# Designing a minibinder for an Acinetobacter WYL domain-containing protein

Target, the WYL domain-containing protein: MTIQDRKQITFQYNSKLRTVQPYKLIHHHGSWYLAAVRNDQLQLRAYRLSRIGKDCQIQYHLGQFEPDIEILKQLKNEESIWFGKEKKEIVLSVQHQAAEHFEQRQLFPEQQIMKKNDDGSLIISSRIVHQDQIKSLIRFWIPHVKVISPIELQQSVESDLKSYLEI

Starting minibinder: MSREKIELFAEIFSRNMSFKRSKSLMKNIVKDADVESVVEIWLEAKKYGQASADLVEDLLADLLDDEDLPEELKENIREILKKIKELQ

Predicted starting complex, target first:
């Protein structure tokens, strides 16, 4: 495997050629991703394996690259494809119909129960890197979970629902 | 910002959430709310105790060093802190 050999590879991704330094394979929500650094950037990125080599063969370069120590540190304990980004706090309401599920296990990233209301509803907090990370989880729990903060995330969810309902 | 959200955020700041997570929440609030709403959150937090009010003030002060926060919002934070000082 090229990752163990520290060899650069070139492949087509989203209709563009990418030459990258591969670092790690990461499994995330049923899909495999290649964590790699583009030669023209010093930033770790995730490439979905199902999209690599879809339209053309992968090219393997002969020379070895020197792994960046800061990139290796990022990856040591990383279990997510959302690399190197400041995590953002979100606050959610959970109606009583779903509350037991959130009390029994952590369903949202870094979930913390902030308040349990008298009506059985919860206020929870979670930390995320990108809103796409959490929107799929929020959709699973509609109509029982809503975003209190940040307002733009709730607006984004509402916009998706309006689009689905064609209103 | 609704009165219900003001009361909720003040209660959250009175709870045992880390400074780092509280700062991230306050950053969202400053982006979403006007100066007066944030002052109201501070006033409501004070009802939970001086420690909660001090936390709100400390979070706001720490956001002034945030490189990603627009200067317009930092000007709002300075106004909030000025109003808080006047109320003490």
């Amino acid at each position: 495997m090229t990752i163990q050999d520290r060899k650069q590879i070139t492949f087509q991704y989203n209709s563009k050629l990418r030459t990258v330094q591969p670092y790690k394979l990461i499994h995330h929500h049923g899909s495999w991703y290649l964590a790699a650094v583009r030669n023209d950037q010093l930033q770790l990125r995730a490439y979905r394996l199902s999209r690599i080599g879809k339209d053309c063969q992968i090219q393997y370069h002969l020379g070895q690259f020197e792994p960046d120590i800061e990139i290796l540190k990022q990856l040591k304990n990383e279990e997510s494809i959302w690399f190197g980004k400041e995590k953002k706090e979100i606050v959610l309401s959970v109606q009583h119909q779903a509350a037991e599920h959130f009390e029994q296990r952590q369903l949202f990233p870094e979930q913390q129960i902030m308040k349990k209301n008298d009506d059985g509803s919860l206020i929870i907090s979670s930390r995320i890197v990108h809103q796409d990370q959490i929107k799929s989880l929020i959709r699973f729990w509609i109509p029982h979970v809503k975003v209190i903060s940040p307002i733009e995330l709730q607006q984004s969810v509402e916009s998706d629902l309006k689009s689905y309902l064609e209103i | 910002m609704s009165r219900e959200k003001i009361e909720l955020f003040a209660e959250i700041f009175s709870r045992n959430m880390s400074f780092k997570r509280s700062k991230s929440l306050m950053k969202n609030i400053v982006k979403d709310a006007d100066v007066e709403s944030v002052v109201e959150i501070w006033l409501e937090a004070k009802k939970y105790g001086q420690a909660s009010a001090d936390l709100v003030e400390d979070l706001l002060a720490d956001l002034l060093d945030d490189e990603d926060l627009p200067e317009e919002l930092k000007e709002n934070i300075r106004e909030i802190l000025k109003k808080i000082k006047e109320l003490q």

All structures and binding effects described here are computed predictions, and none is an experimental measurement.

## The middle of helix 2

What happens when the binder's second helix takes the swap L to G at position 25?

Predicted binding is weaker, so the starting sequence remains the working design. L25 rests against the target's E89 and V91, and the variant cannot be placed reliably on the target. Glycine probably leaves a gap there and may also loosen the helix.

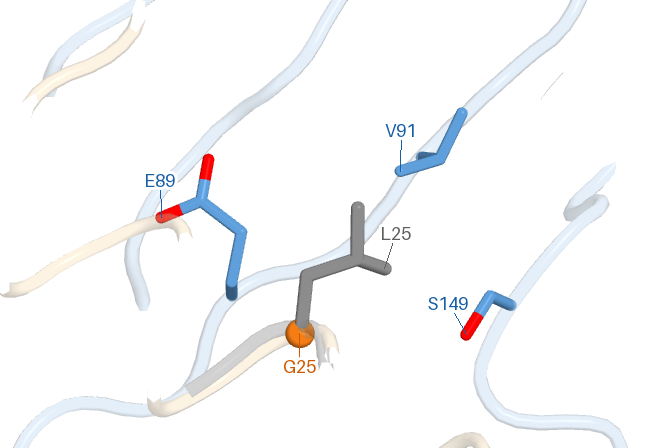
L to G at position 25, laid onto the earlier pose, with the old residue gray, the new one orange and target residues E89, V91 and S149 blue. Dashes in these pictures mark polar contacts in a single prediction; the text follows the consensus of the predictions, so the two can differ.

How does R to K at position 21, a turn earlier, compare?

It comes out behind in the prediction and is dropped. R21 forms a salt bridge with the target's E89 and hydrogen bonds to its Q112, S125 and E110 backbone. Lysine still touches target E89 and R127 and bonds to Q112, but loses the other bonds, and the pose shifts. Positive charge alone seems insufficient: arginine's broad tip can engage more partners at once.

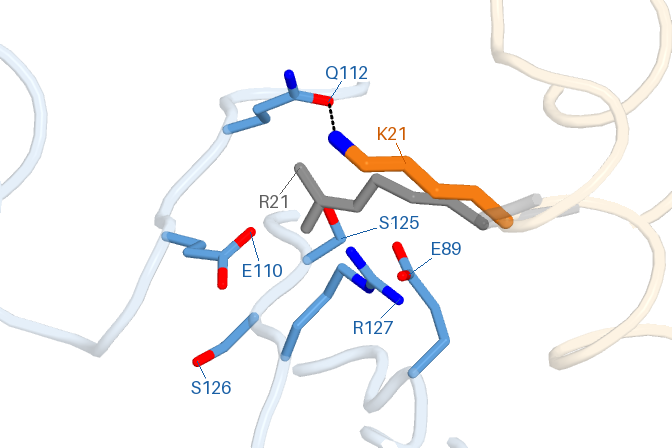
R to K at position 21, with target residues E89, E110, Q112, S125 and R127.

What about N to D at position 28, further along the same helix?

Predicted binding is much weaker, and the swap is discarded. N28 lies against the target's P150 and hydrogen bonds to its E89 backbone, while the variant has no dependable pose. Aspartate has a similar shape but cannot donate a hydrogen bond, and its charge may be unwelcome near that glutamate.

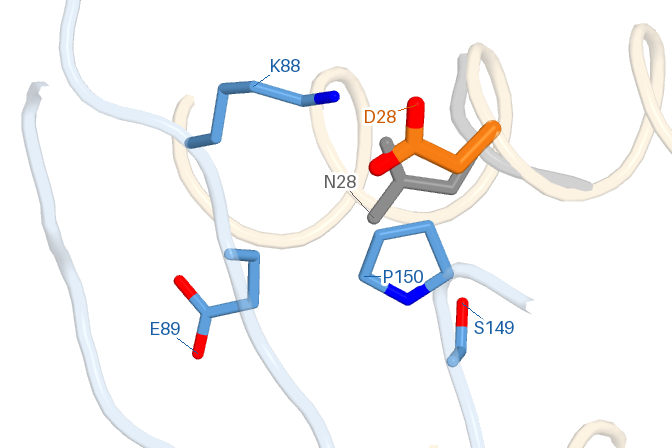
N to D at position 28, with target residues K88, E89, S149 and P150.

## Helix 1 and the edges of its patch

What follows from E to R at position 11, in helix 1, together with N to L at position 16, in the next loop?

The pair falls behind in the prediction and is not kept. E11 forms a salt bridge with the target's K115, while N16 only grazes target Q112. Arginine facing lysine is a plausible cost, but the variant's placement is uncertain and neither swap is tested alone.

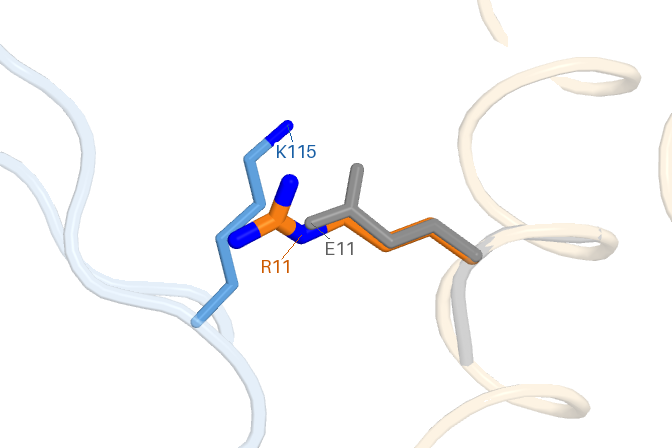
E to R at position 11, laid onto the earlier pose, with target residue K115.

How does the binder fare with L to M at position 8, in helix 1, plus D to Q at position 32, in helix 2?

This variant comes out far behind in the prediction and is set aside. L8 nestles against the target's I123 and I148, and D32 touches target I151 and hydrogen bonds to its backbone. No trustworthy pose emerges afterward, and either swap, or both, could be responsible.

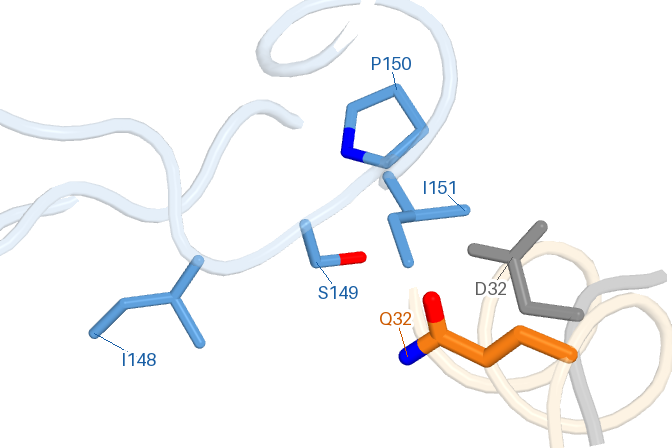
D to Q at position 32, with target residues I148, S149, P150 and I151.

What does I to S at position 12, in helix 1, do?

It makes predicted binding much weaker, so isoleucine stays. I12 sits against the target's V91 and M114, both hydrophobic. The variant cannot be positioned with confidence, but a small, polar serine would be expected to cover that surface poorly.

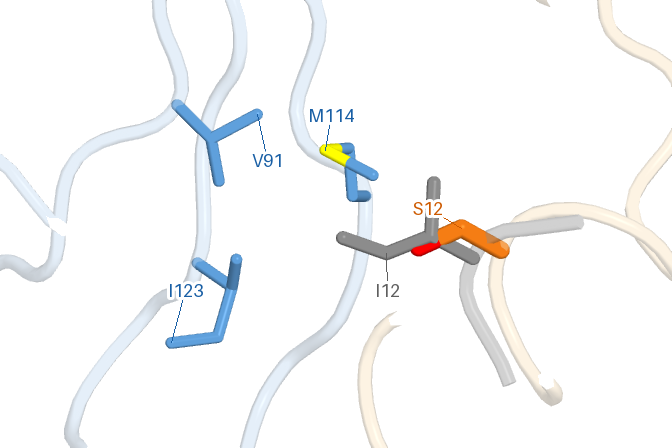
I to S at position 12, with target residues V91, M114 and I123.

## The loop after helix 1, and helix 4

What is the effect of R to H at position 15, in the loop?

Predicted binding is essentially unchanged, and the working design keeps arginine. Both residues lean on the target's M114, but only arginine hydrogen bonds to its backbone. That bond apparently contributes little.

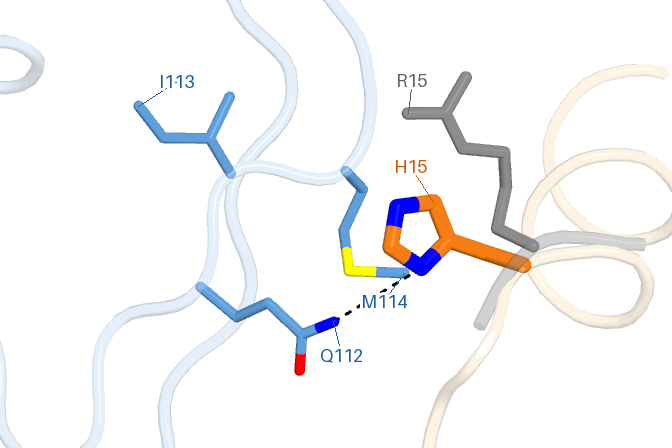
R to H at position 15, with target residues Q112, I113 and M114.

Where does L to A at position 64, in helix 4, leave the design?

It comes out about level in the prediction and is not adopted. Neither residue has a lasting contact with the target, which fits the outcome, although the pose shifts and the binder's I12 loses touch with target V91.

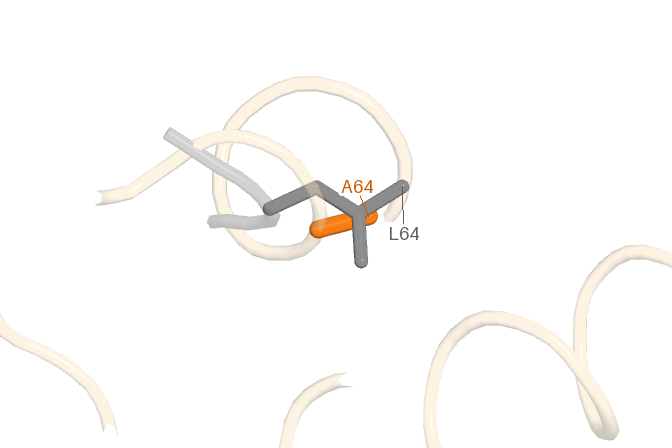
L to A at position 64, with the old binder laid onto the new pose.

Back in the loop, what comes of N to R at position 16?

Predicted binding is stronger, and R16 enters the working design. Old and new residues alike only brush the target's Q112, and the contact between binder I12 and target V91 is lost. The contacts do not explain this gain.

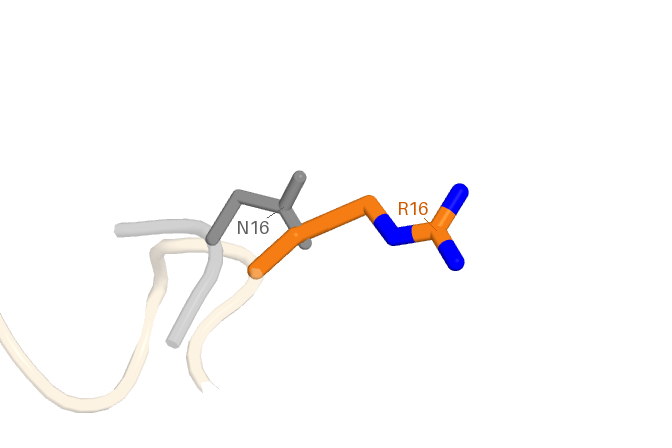
N to R at position 16 of the binder.

## The binding faces of helices 1 and 2

With R16 in place, how does R to I at position 21, in helix 2, perform?

It lands far behind in the prediction and is rejected. The variant has no reliable pose, and isoleucine's side chain cannot reproduce arginine's salt bridge to target E89 or its hydrogen bonds. Together with the lysine variant, this suggests that the site favors arginine's combination of reach, charge and hydrogen bond donors.

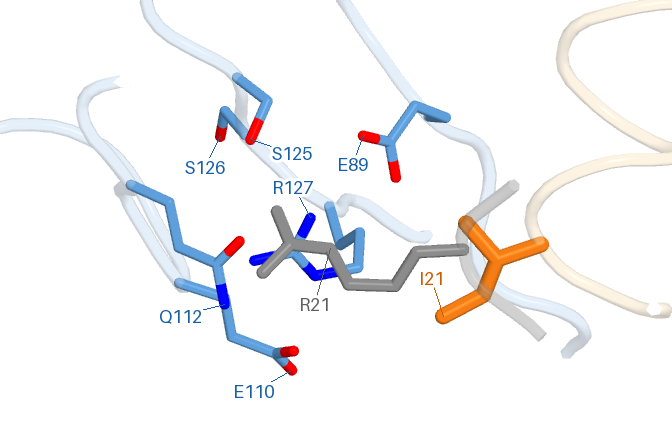
R to I at position 21, with target residues E89, E110, Q112, S125 and R127.

What if helix 1 takes I to P at position 12?

Predicted binding is much weaker, and I12 is retained. In the working design it still touches the target's M114, whereas the variant cannot be placed with any certainty. Like serine, proline probably fails to fill the hydrophobic site, and it may distort the helix too.

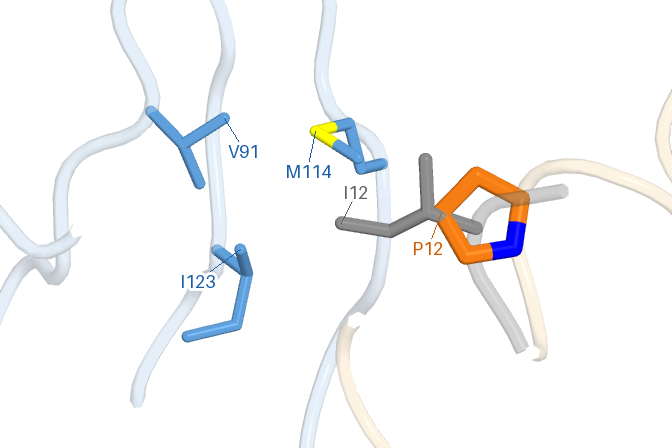
I to P at position 12, with target residues V91, M114 and I123.

How does K to M at position 20, early in helix 2, turn out?

The variant comes out far ahead in the prediction and becomes the working design. K20 sits near the target's R127, another positive charge. In a shifted pose, methionine settles against the target's H28, Y33, I81 and W82. Relief of repulsion and a flexible nonpolar chain on this largely aromatic patch probably both help.

Elsewhere, binder I12 regains target V91, binder F19 meets target A46, and the backbone of binder R15 bonds to target Q43. Binder R21 loses its hydrogen bond to target Q112, and binder K27 its salt bridge to target E86.

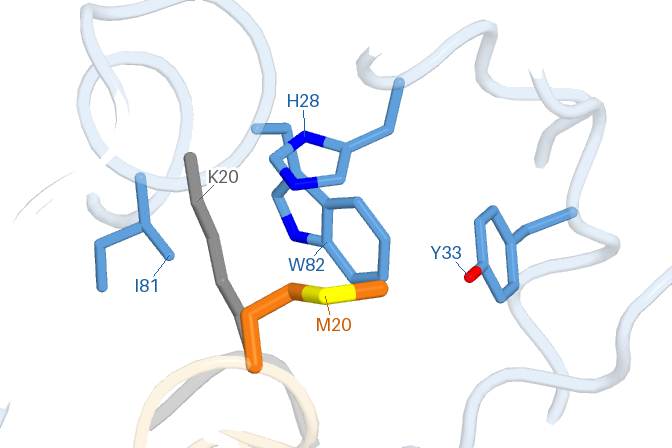
K to M at position 20, with the old binder laid onto the new pose beside target residues H28, Y33, I81 and W82.

What does N to Q at position 28 do to this design?

Predicted binding is weaker, so asparagine stays. N28 now hydrogen bonds to both the target's S149 and its E89 backbone. Glutamine still touches target P150 but makes neither bond, and binder S24 also loses its hold on target E89. Taken with the aspartate variant, this points to a need for an amide of asparagine's length.

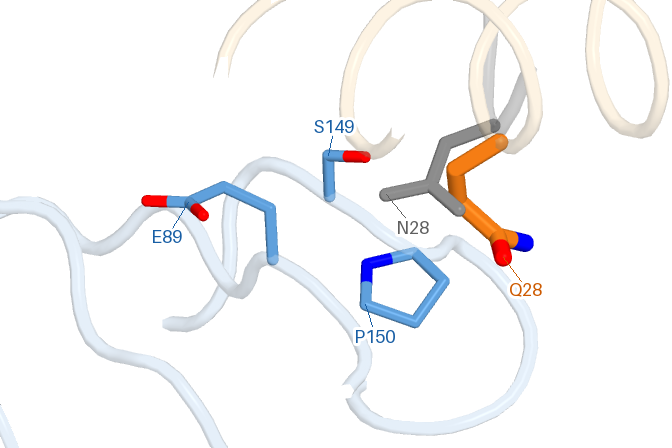
N to Q at position 28, with target residues E89, S149 and P150.

## The chain ends, helix 4 and the entry to helix 2

What happens with Q to K at position 88, the binder's C terminus?

The prediction hardly moves, and glutamine is kept. A hydrogen bond to the target's K16 gives way to two neighboring positive charges. A chain end may be mobile enough to tolerate this.

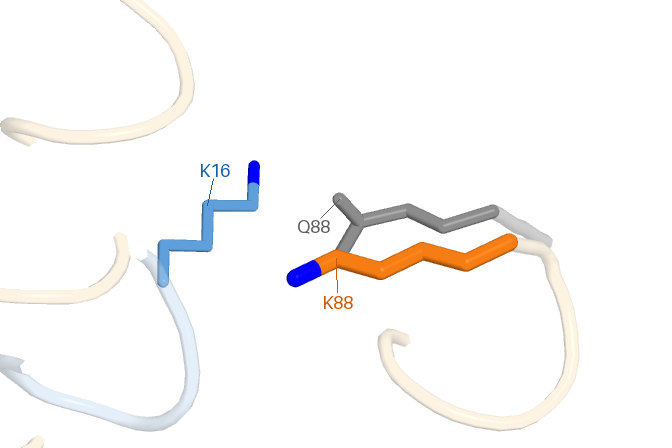
Q to K at position 88, with target residue K16.

How do F to L at position 19, in helix 2, and E to R at position 57, in helix 4, fare together?

They come out behind in the prediction, and neither is carried forward. F19 touches the target's A46 and E57 forms a salt bridge with its K16, while neither replacement holds a consistent contact. The pose shifts, and binder M20 parts from target H28. Either loss could matter, and their effects cannot be separated.

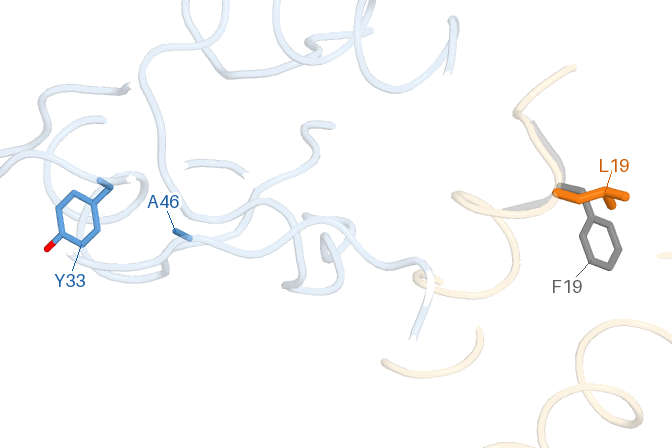
F to L at position 19, with target residues Y33 and A46.

What results from K to E at position 5, in helix 1, with S to N at position 18, just before helix 2?

Predicted binding is stronger, and both swaps join the working design. K5 touches the target's I148 and bonds to its backbone, whereas glutamate only skims it. S18 merely grazes target E78 and I81, but asparagine hydrogen bonds to E78 and fits against it, I81 and W82. Binder K23 also gains a bond to target Y33 and binder R16 meets target Q43, while binder M20 leaves target I81. The contacts suggest a benefit at position 18, but no variant isolates it, so the gain belongs to the pair.

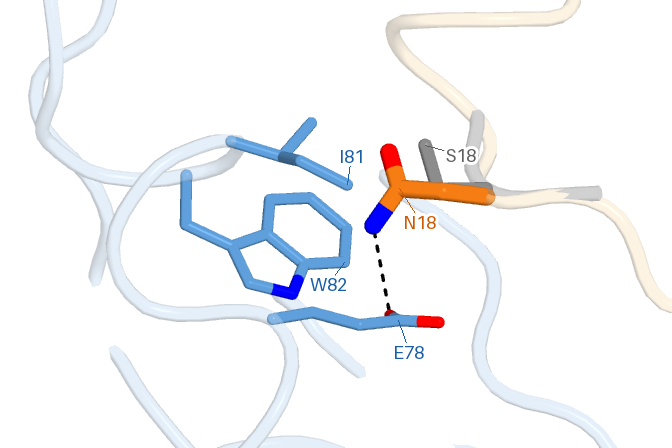
S to N at position 18, with target residues E78, I81 and W82.

## The whole interface

The best design overall carries E5, R16, N18 and M20, and its predicted binding is much stronger than that of the starting minibinder.

Its sequence: MSREEIELFAEIFSRRMNFMRSKSLMKNIVKDADVESVVEIWLEAKKYGQASADLVEDLLADLLDDEDLPEELKENIREILKKIKELQ

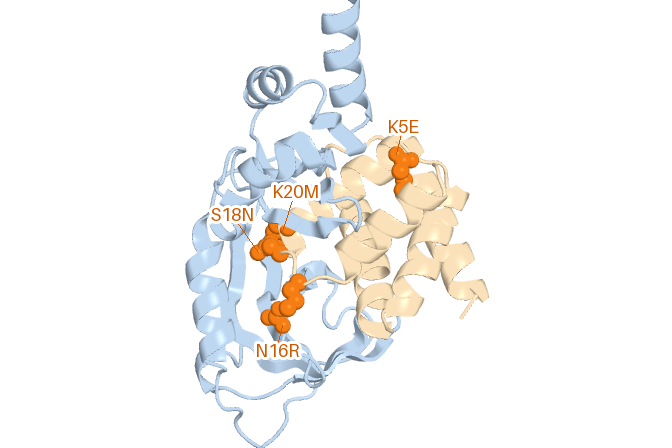
The final complex, with the target pale blue, the binder pale orange and the side chains that differ from the start as orange spheres.

Along the target's strands, the predictions favor hydrophobic side chains at binder positions 12 and 25, covering target V91 and M114, alongside arginine at 21 and asparagine at 28 for closely fitted bonds around target E89. At binder position 20 they favor methionine over lysine, reaching the target's H28, Y33 and W82. They also favor arginine at 16, for unclear reasons.

Support for the binder's L8, E11, N18, F19, D32 and E57 comes only from paired swaps. In the final model, binder D54, D58, D62 and D65 on helix 4 form salt bridges with basic target residues, though no variant tests them. Binder positions 15, 64 and 88 tolerate the swaps tried.

The predictions argue against glycine, serine or proline at the hydrophobic anchors, against lysine at 20 beside the target's R127, and against even close chemical relatives in place of the binder's R21 and N28.